Designing a Minibinder for a Bacterial Peroxiredoxin

An isoleucine at the end of a helix marks the binding site on this bacterial peroxiredoxin. Beside it, a second helix presents a patch of alanines and a methionine, forming a largely nonpolar surface.

Target sequence: MTKKMSLVVFSGTADRLQAAATIAAGEAAMGVETHIFLTFWGLTALRTSELGNPRPLPAEYGAQTEALRTLMQEKNVPPWHEVLRQASDIGDVHVHACAMTADLMGIGKEDLDPMVEDVIGVGRFIELADDGQILFI

Starting binder, 78 residues: MSARERRRRRREFRRRLARKVREILASGEDDEELKLEIFEDAYGADLPLDSVARFLAFVLGRPVAKMLRLARRVEAAQ

This is the structural model for those sequences.
């Protein structure tokens, strides 16, 4: 029996995006049906124009942003978007863009990484998340 | 390969993957045989073995070089 997990990815900071991708990878490996709902800064982080740009840490840890980037490179920690893409390629992991955020910010599906399956409203997301756990990140 | 067949093979792969990953984690040991079986399953599902190896290394907390070596062994044996 496979449990369902849904992640609302609101934050666009390096630490939270890495955490979301790590959880998604774990769920993928465990066969858990997983739905990622990209909203606000989680959505803008997956624009193709943004994927090459480093993500900041939260403001209170902003001074550590460069040190963390260097350490992750030294330790061969894969970038969050590569981890998430692998999870969606290999596992039962589905990435959805929030329709309201997309409209607000003028983002079309063609502007997003191909791992984003569709653009849906929150009502559809809640339907997909039904009977599962929801985490907000 | 048809989209329907690809989805079917991927669902079967995911089911087998989950079972074997849970088995590896439950044993607490570096079970090479189970890892080789996962790569065989991935090959049958038409998944790139280098991608699966990097994914497993990340999820299991294992050195990527060792996982790539196992993946290459399976690919060469096909």
């Amino acid at each position: 029996m496979t449990k369902k997990m849904s992640l609302v990815v609101f934050s666009g900071t390096a630490d939270r995006l890495q955490a979301a991708a790590t959880i998604a990878a774990g769920e993928a490996a465990m066969g858990v049906e997983t739905h990622i709902f990209l909203t606000f800064w989680g959505l803008t982080a997956l624009r193709t124009s943004e994927l090459g740009n480093p993500r900041p840490l939260p403001a209170e840890y902003g001074a550590q942003t460069e040190a963390l980037r260097t350490l992750m490179q030294e330790k061969n920690v894969p970038p969050w978007h590569e981890v998430l893409r692998q999870a969606s390629d290999i596992g039962d992991v589905h990435v959805h863009a929030c329709a309201m955020t997309a409209d607000l910010m003028g983002i079309g599906k063609e502007d997003l990484d191909p791992m984003v399956e569709d653009v849906i409203g929150v009502g559809r997301f809640i339907e997909l998340a039904d009977d599962g756990q929801i985490l907000f990140i | 390969m048809s989209a329907r067949e690809r989805r079917r093979r991927r669902r079967e792969f995911r089911r087998r993957l989950a079972r074997k990953v849970r088995e590896i984690l439950a044993s607490g040991e570096d079970d090479e045989e189970l890892k080789l079986e996962i790569f065989e399953d991935a090959y049958g599902a038409d998944l790139p073995l280098d991608s699966v190896a990097r994914f497993l290394a990340f999820v299991l907390g294992r050195p990527v070089a060792k996982m790539l070596r196992l993946a290459r062994r399976v690919e060469a044996a096909q």

All structures and binding outcomes here are predictions, with no experimental measurements behind them.

The starting binder meets the target with two helices. From helix 1, Phe13 rests on target Ile90, while Arg14 hydrogen-bonds to the backbone of target Ile90 and Gly91 and lies against Gly91 and Asp92. Binder Val21 touches target Ala29, and binder Ala18 and Arg22 meet target Met30, the arginine also bonding to its backbone. From helix 3, Phe55 spans target Ala25, Ala28, Ala29, Gln86 and Ile90. Binder Phe58 covers target Thr22, Ala25, Pro78 and Val83, and binder Val59 sits on target Ala25 and Ala29.

Each design makes substitutions in the parent sequence, meaning the best binder so far, and is judged against it.

Design 1. When A18M, V52I and R54T are introduced, predicted binding is greatly weakened. Binder Ala18 lies against target Met30, whereas Val52 and Arg54 only graze target Ile90 and Gln86, respectively. Methionine may be too long for position 18, but no reliable model of the complex emerges to show this. The parent sequence is retained.

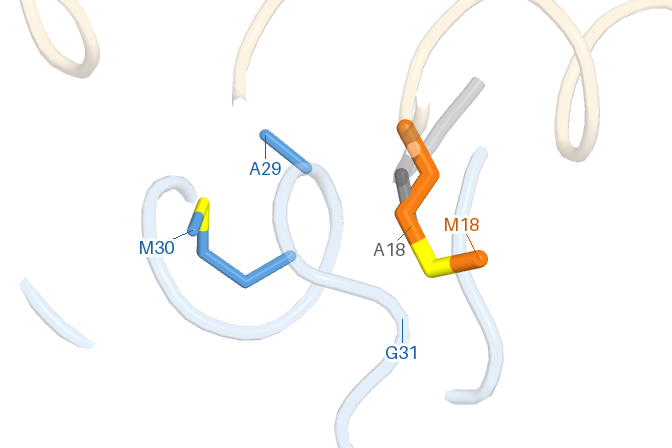
A18M is shown with target Ala29, Met30 and Gly31, the old side chain in gray, the new in orange and the target residues in blue. These views use one predicted model apiece and draw its polar contacts as dashes; the text follows the consensus of the predictions, so the two can differ.

Design 2. The computed effect of A3P, E23R and F58Y on binding is an improvement. Binder positions 3 and 23 have no lasting contact with the target. Tyr58 gives up target Ala25 but stays against Thr22, Pro78 and Val83, and adds hydrogen bonds to Gln18 and Thr22. The new hydroxyl may help, although the helix 1 substitutions could also contribute indirectly. This design becomes the parent sequence.

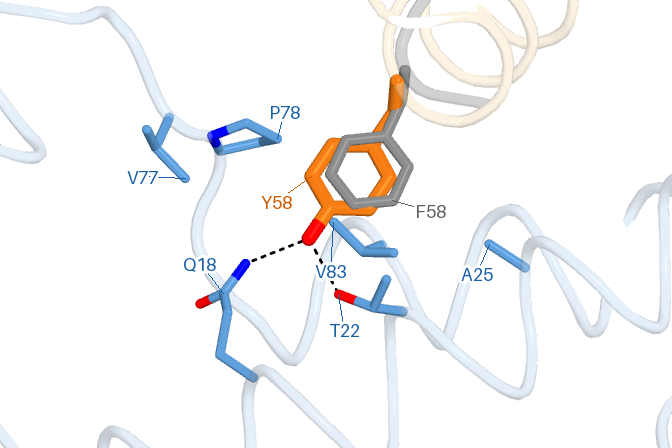
F58Y is shown with target Gln18, Thr22, Pro78 and Val83.

Design 3. The binder is altered by A18P, Y58F and M67L, and its modelled grip is greatly loosened. Pro18 keeps target Met30 and adds Gly31, Phe58 forfeits the tyrosine's hydrogen bonds, and position 67 stays out of the interface. Proline lacks the amide hydrogen that a helix relies on, so it may destabilize helix 1. All three are discarded.

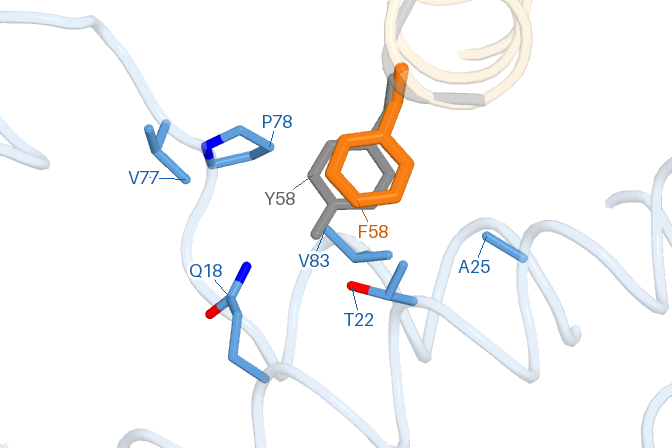
Y58F is shown with target Gln18, Thr22, Ala25 and Pro78.

Design 4. After R14N, A18W and S51Q, the binder is predicted to bind far more loosely. The shorter Asn14 bonds to the backbone of target Ala28 instead of Ile90 and Gly91, and no longer reaches Asp92. Binder Trp18 covers target Met30 and Gly31, while Gln51 merely brushes target Gln86. Lost reach at position 14 and added bulk at 18 are both plausible causes. The parent sequence stands.

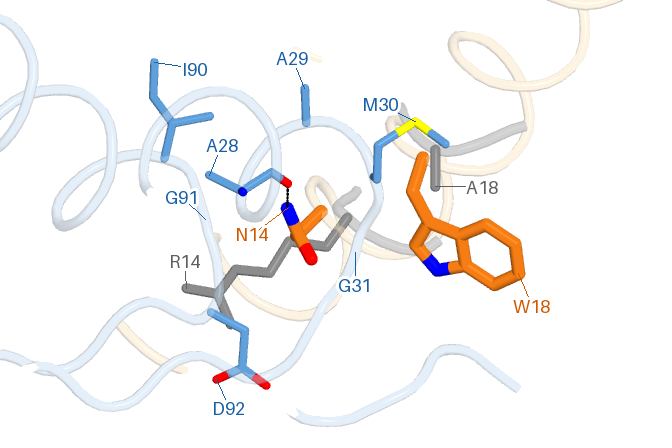
R14N and A18W are shown with target Ala28, Met30, Ile90 and Gly91.

Design 5. Combining R14W, F55Y and Y58F is expected to disfavor complex formation strongly, and the design is dropped. No dependable binding geometry is found. The substitutions disturb three of the parent's features at once: the backbone bonds made by Arg14, the nonpolar seat of Phe55 and the hydrogen bonds of Tyr58. Their effects cannot be separated.

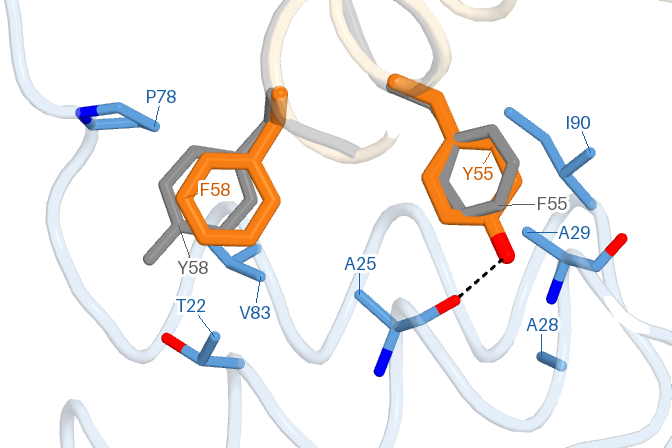
F55Y and Y58F are shown with target Thr22, Ala25, Ala29 and Ile90.

Design 6. The R14Q, V52T, F55M variant is expected to lose much of its affinity and is set aside. It cannot be placed on the target with confidence. In the parent, Val52 and Phe55 both touch target Ile90, and the ring also covers four target alanines, including Ala87. A polar threonine and a flexible methionine may match this surface poorly, while glutamine removes the charge at position 14.

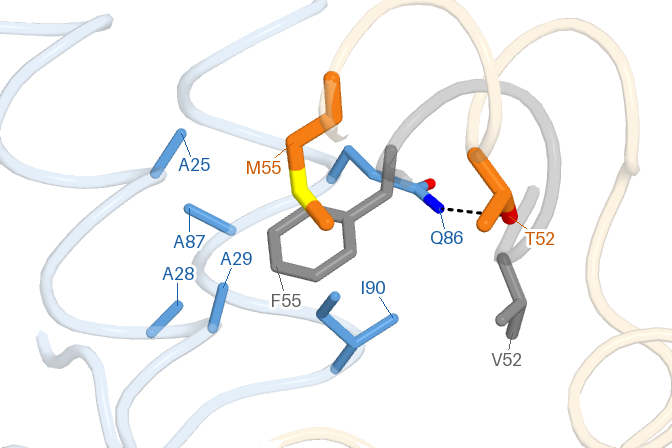
F55M and V52T are shown with target Ala28, Ala87 and Ile90.

Design 7. When L17V, A18N and L47T enter the parent sequence, predicted binding is sharply weakened, and none is kept. Binder Leu17 only skims target Ala28, Ala29 and Ile90, as the loop residue Leu47 does target Asp89. Asn18 would put a polar amide beside the nonpolar target Met30, a possible mismatch, but the variant's placement is too uncertain to tell.

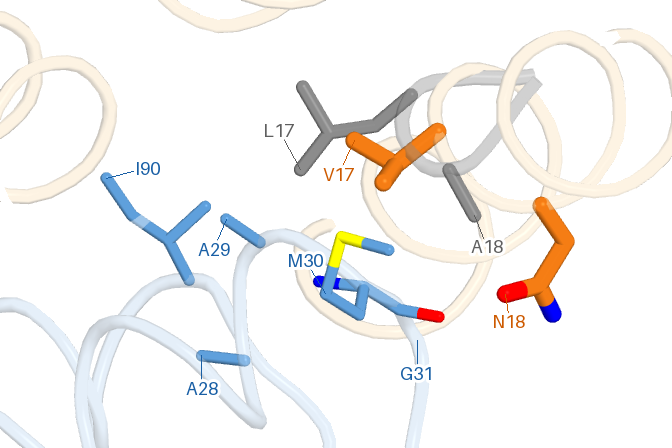
A18N and L17V are shown with target Ala28, Ala29, Met30 and Ile90.

Design 8. The predicted effect of R14P, L17G and L47F on binding is a large reduction. Pro14 touches target Gly91 without the arginine's hydrogen bonds, Gly17 makes no steady contact, and binder Val21 leaves target Ala29. Phe47 does gain target Ile90. Proline and glycine both tend to destabilize helices, so helix 1 probably suffers. The parent sequence remains.

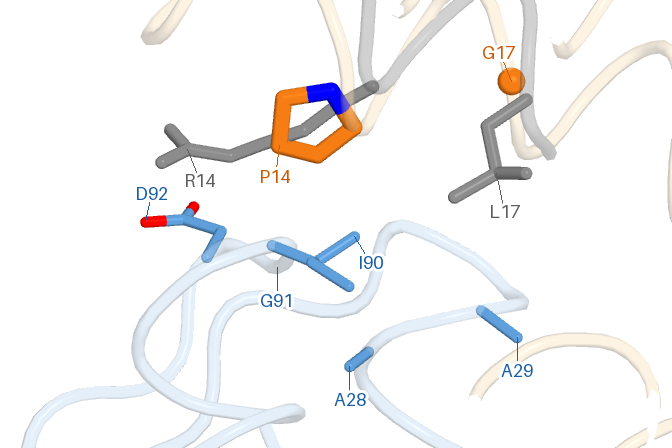
R14P and L17G are shown with target Ala29, Ile90, Gly91 and Asp92.

Design 9. The binder is altered by A18L, F55Q and V59E, and its computed grip is much loosened, leaving no trustworthy complex. In the parent, Phe55 and Val59 cover target Ala25 and Ala29. Those methyl groups cannot replace the water that an amide or carboxylate sheds on burial, which may explain the loss. Leu18 also adds bulk near target Met30. The design is rejected.

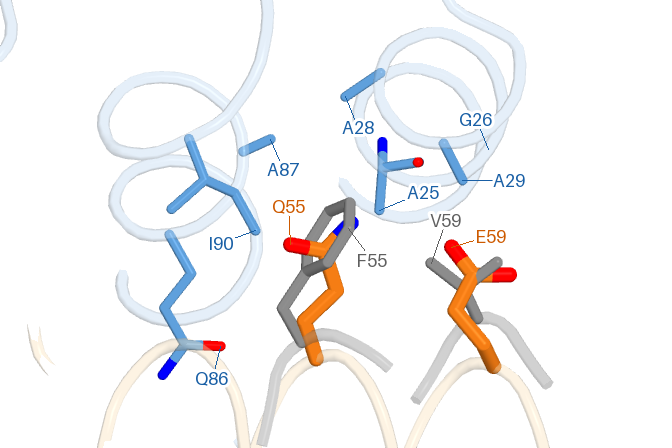
F55Q and V59E are shown with target Ala25, Ala28, Ala29 and Ile90.

Design 10. After R14Q, L17V and A18M, the binder is expected to bind much more loosely, so the parent sequence is kept. All three lie in the stretch of helix 1 that bridges target Met30 and the Gly91 loop. The new contacts are uncertain, but since helix 3 is unaltered, the result suggests that this stretch matters in its own right.

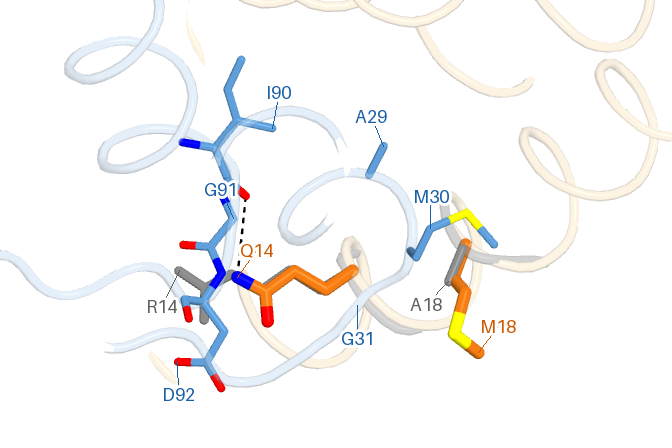
R14Q and A18M are shown with target Met30, Ile90, Gly91 and Asp92.

Design 11. Together, A18F, F55Y and V59H are predicted to disfavor complex formation by a wide margin and are not adopted. Rings replace two small binder side chains, one facing target Met30 and the other target Ala25 and Ala29, while position 55 gains a hydroxyl. Crowding is a reasonable inference, though there is no reliable structure to confirm it.

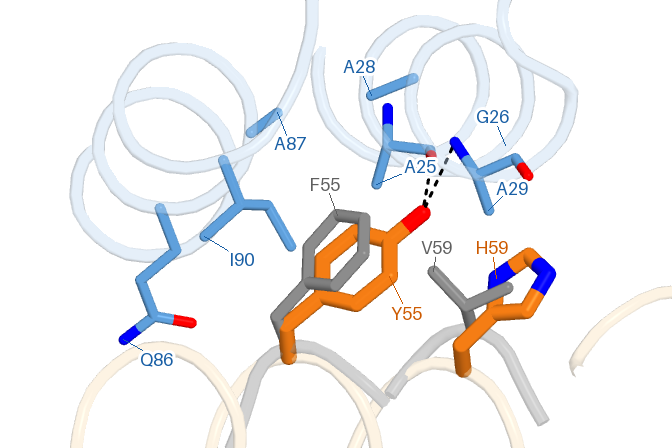
F55Y and V59H are shown with target Ala25, Gly26, Ala29 and Ile90.

Design 12. The R14Y, R22K, F55L variant is predicted to lose affinity heavily and is discarded. Its position on the target is unresolved. Both replaced arginines bond to target backbone in the parent, and neither tyrosine nor lysine reproduces a guanidinium group. Leu55 remains nonpolar but may cover less of the alanine patch than a ring does.

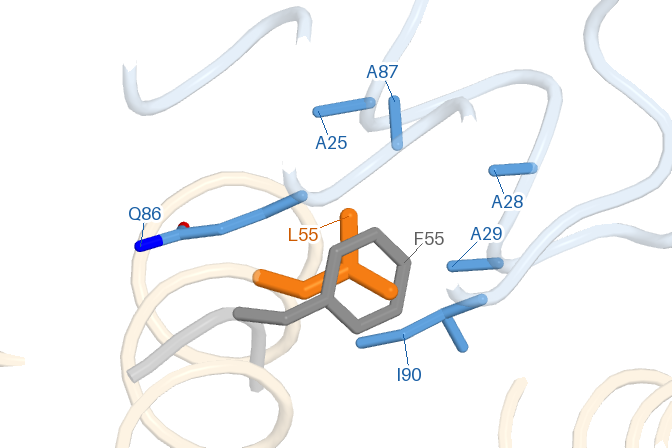
F55L is shown with target Ala25, Ala28, Ala29 and Ala87.

Design 13. When R14Y, L25Y and V59Y are introduced, modelled binding is severely weakened, and no convincing complex results. Tyrosine replaces the backbone-bonding Arg14, a leucine at the fringe of target Met30, and the compact Val59. A large ring over target Ala25 and Ala29 might hold the helices apart. The parent sequence is unchanged.

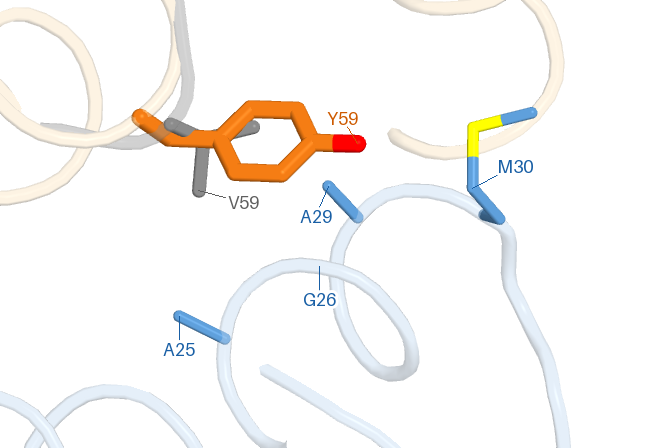
V59Y is shown with target Ala25, Gly26, Ala29 and Met30.

Design 14. The computed effect of K35M, F39L and Y58F on binding is a reduction. Phe58 regains target Ala25 but loses the bonds to Gln18 and Thr22, and binder Phe55 slips off target Gln86. Positions 35 and 39, in helix 2, make no steady target contact but could affect the binder's fold, so the missing hydroxyl need not be responsible. None is retained.

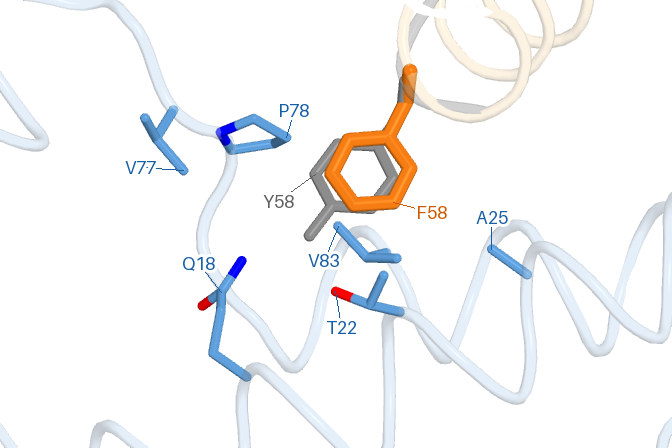
Y58F is shown with target Gln18, Thr22, Ala25 and Val83.

Design 15. The binder is altered by R14H, L17I and F55I, and its predicted grip is greatly loosened. His14 and Ile17 touch target Ile90, but the arginine's backbone bonds are gone. Ile55 loses target Ala28, Ala29 and Ala87, and binder Tyr58 loses both hydrogen bonds and target Pro78. Binder Leu47, Ser51 and Arg54 pick up target Asp89, Gln86 and the Asn76 backbone, respectively. These peripheral gains apparently cannot repay the central losses, and the design is dropped.

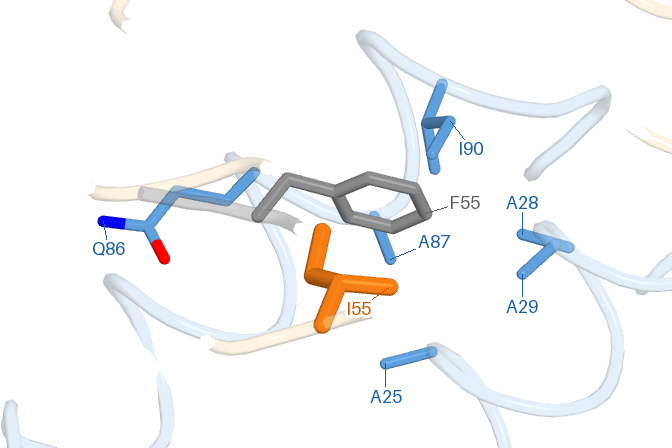
F55I is shown with target Ala25, Ala28, Ala29, Ala87 and Ile90.

Design 16. After L17F, S51E and L68A, the binder is predicted to bind more loosely. Phe17 settles on target Ala29 as binder Val21 loses it; Phe55 loses target Ala28, and Tyr58 gains target Ala25. Position 68 stays outside the interface. Where Ser51 lightly touches target Gln86 and Ile90, Glu51 brings a negative charge near target Asp89, so repulsion may contribute. The parent sequence stands.

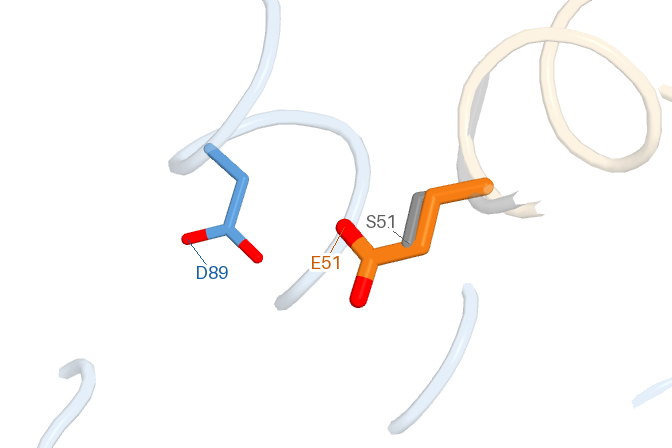
S51E is shown with target Asp89.

Design 17. The combination of R14Q, F55Y and Y58F is predicted to disfavor complex formation strongly. Gln14 preserves the arginine's contacts, and binder Arg10 gains a bond to the backbone of target Asp89. Tyr55 bonds to the backbone of target Ala25 and Ala29 but loses Ala28. Binder Val21 leaves target Ala29, and position 58 loses its hydrogen bonds. Burying a hydroxyl at position 55 may cost more than its bonds return. The design is rejected.

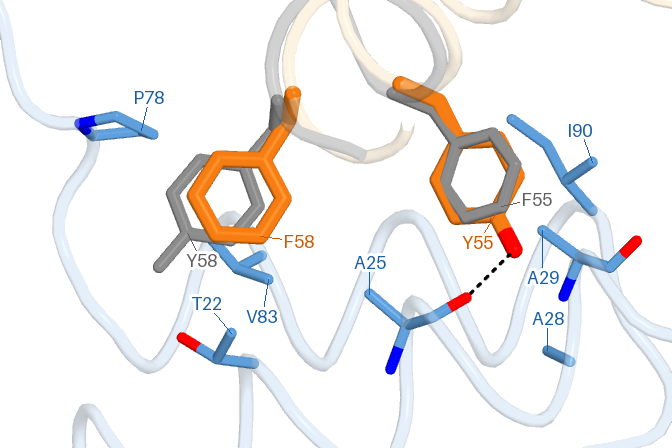
F55Y and Y58F are shown with target Thr22, Ala25, Ala28 and Ala29.

Design 18. The A18F, S51N, F55M variant is expected to lose a great deal of affinity and is set aside. It has no well-defined bound arrangement. Added bulk against target Met30 and removal of the ring from the alanine patch are plausible causes, and both recur from earlier designs with weakened predicted binding. The part played by binder Asn51 is unknown.

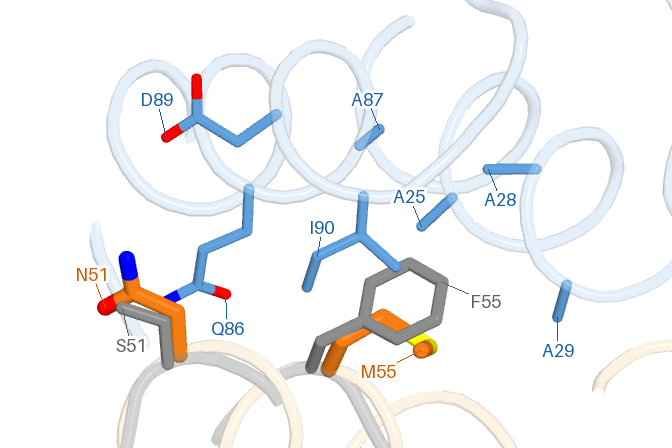
F55M and S51N, laid onto the parent's pose, are shown with target Ala28, Gln86, Asp89 and Ile90.

Design 19. When S51T, Y58F and G61R are introduced, predicted binding is improved, and all three are carried forward. Thr51, one methyl group larger than serine, turns a glancing touch on target Ile90 into steady packing. Phe58 exchanges the bonds to target Gln18 and Thr22 for contact with Ala25, and loop position 61 has no lasting target contact before or after. The threonine is an attractive explanation, but it is never tested alone.

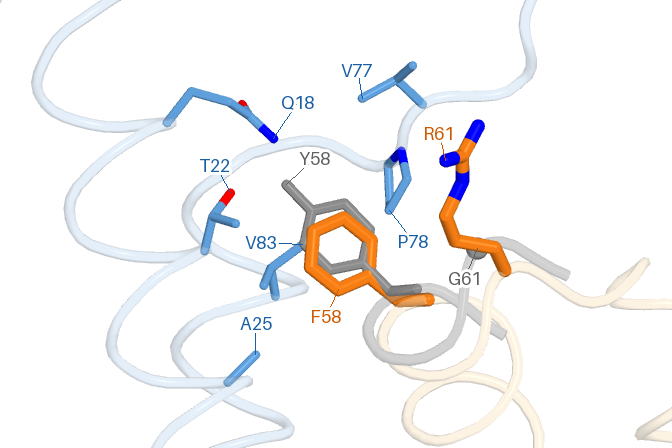
Y58F and G61R are shown with target Gln18, Thr22, Ala25, Pro78 and Val83.

Design 19 is the best overall, with a confidently modelled interface and far better predicted binding than the starting binder. It differs from the start by A3P, E23R, S51T and G61R, position 58 having returned to phenylalanine. Only Thr51 of the four steadily touches the target, so contacts do not explain any contribution from the others.

Final binder sequence: MSPRERRRRRREFRRRLARKVRRILASGEDDEELKLEIFEDAYGADLPLDTVARFLAFVLRRPVAKMLRLARRVEAAQ

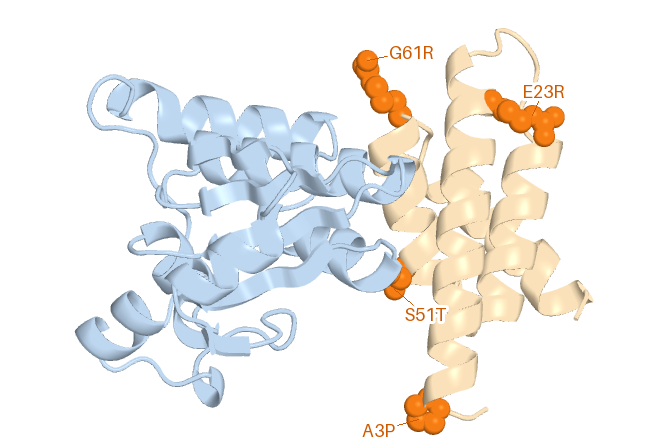
The final complex is shown with the target in pale blue, the binder in pale orange and the side chains that differ from the start as orange spheres.

The predictions favor a binder that covers this target's alanines and Ile90 with closely fitting nonpolar groups, although grouped substitutions make each positional preference an inference. On helix 3, they favor phenylalanine at 55, spanning target Ala25, Ala28, Ala29, Gln86, Ala87 and Ile90, with a compact valine at 59. Position 58 suits an aromatic ring against target Thr22, Pro78 and Val83, and its hydroxyl is optional. Binder Phe13, Thr51 and Val52 complete the cover over target Ile90.

On helix 1, the predictions favor a small alanine at 18 against target Met30, valine at 21 against target Ala29, and arginines at 14 and 22. In the final model, binder Arg22 bonds to the backbone of target Met30, while Arg14 lies along target Ile90, Gly91 and Asp92 without its earlier hydrogen bonds. Every design that replaces binder Arg14, Ala18, Phe55 or Val59 is predicted to bind far more weakly. The predictions therefore argue against bulk at 18 and 59, polar groups over the alanine patch, proline or glycine within the contacting stretch of helix 1, and negative charge beside target Asp89.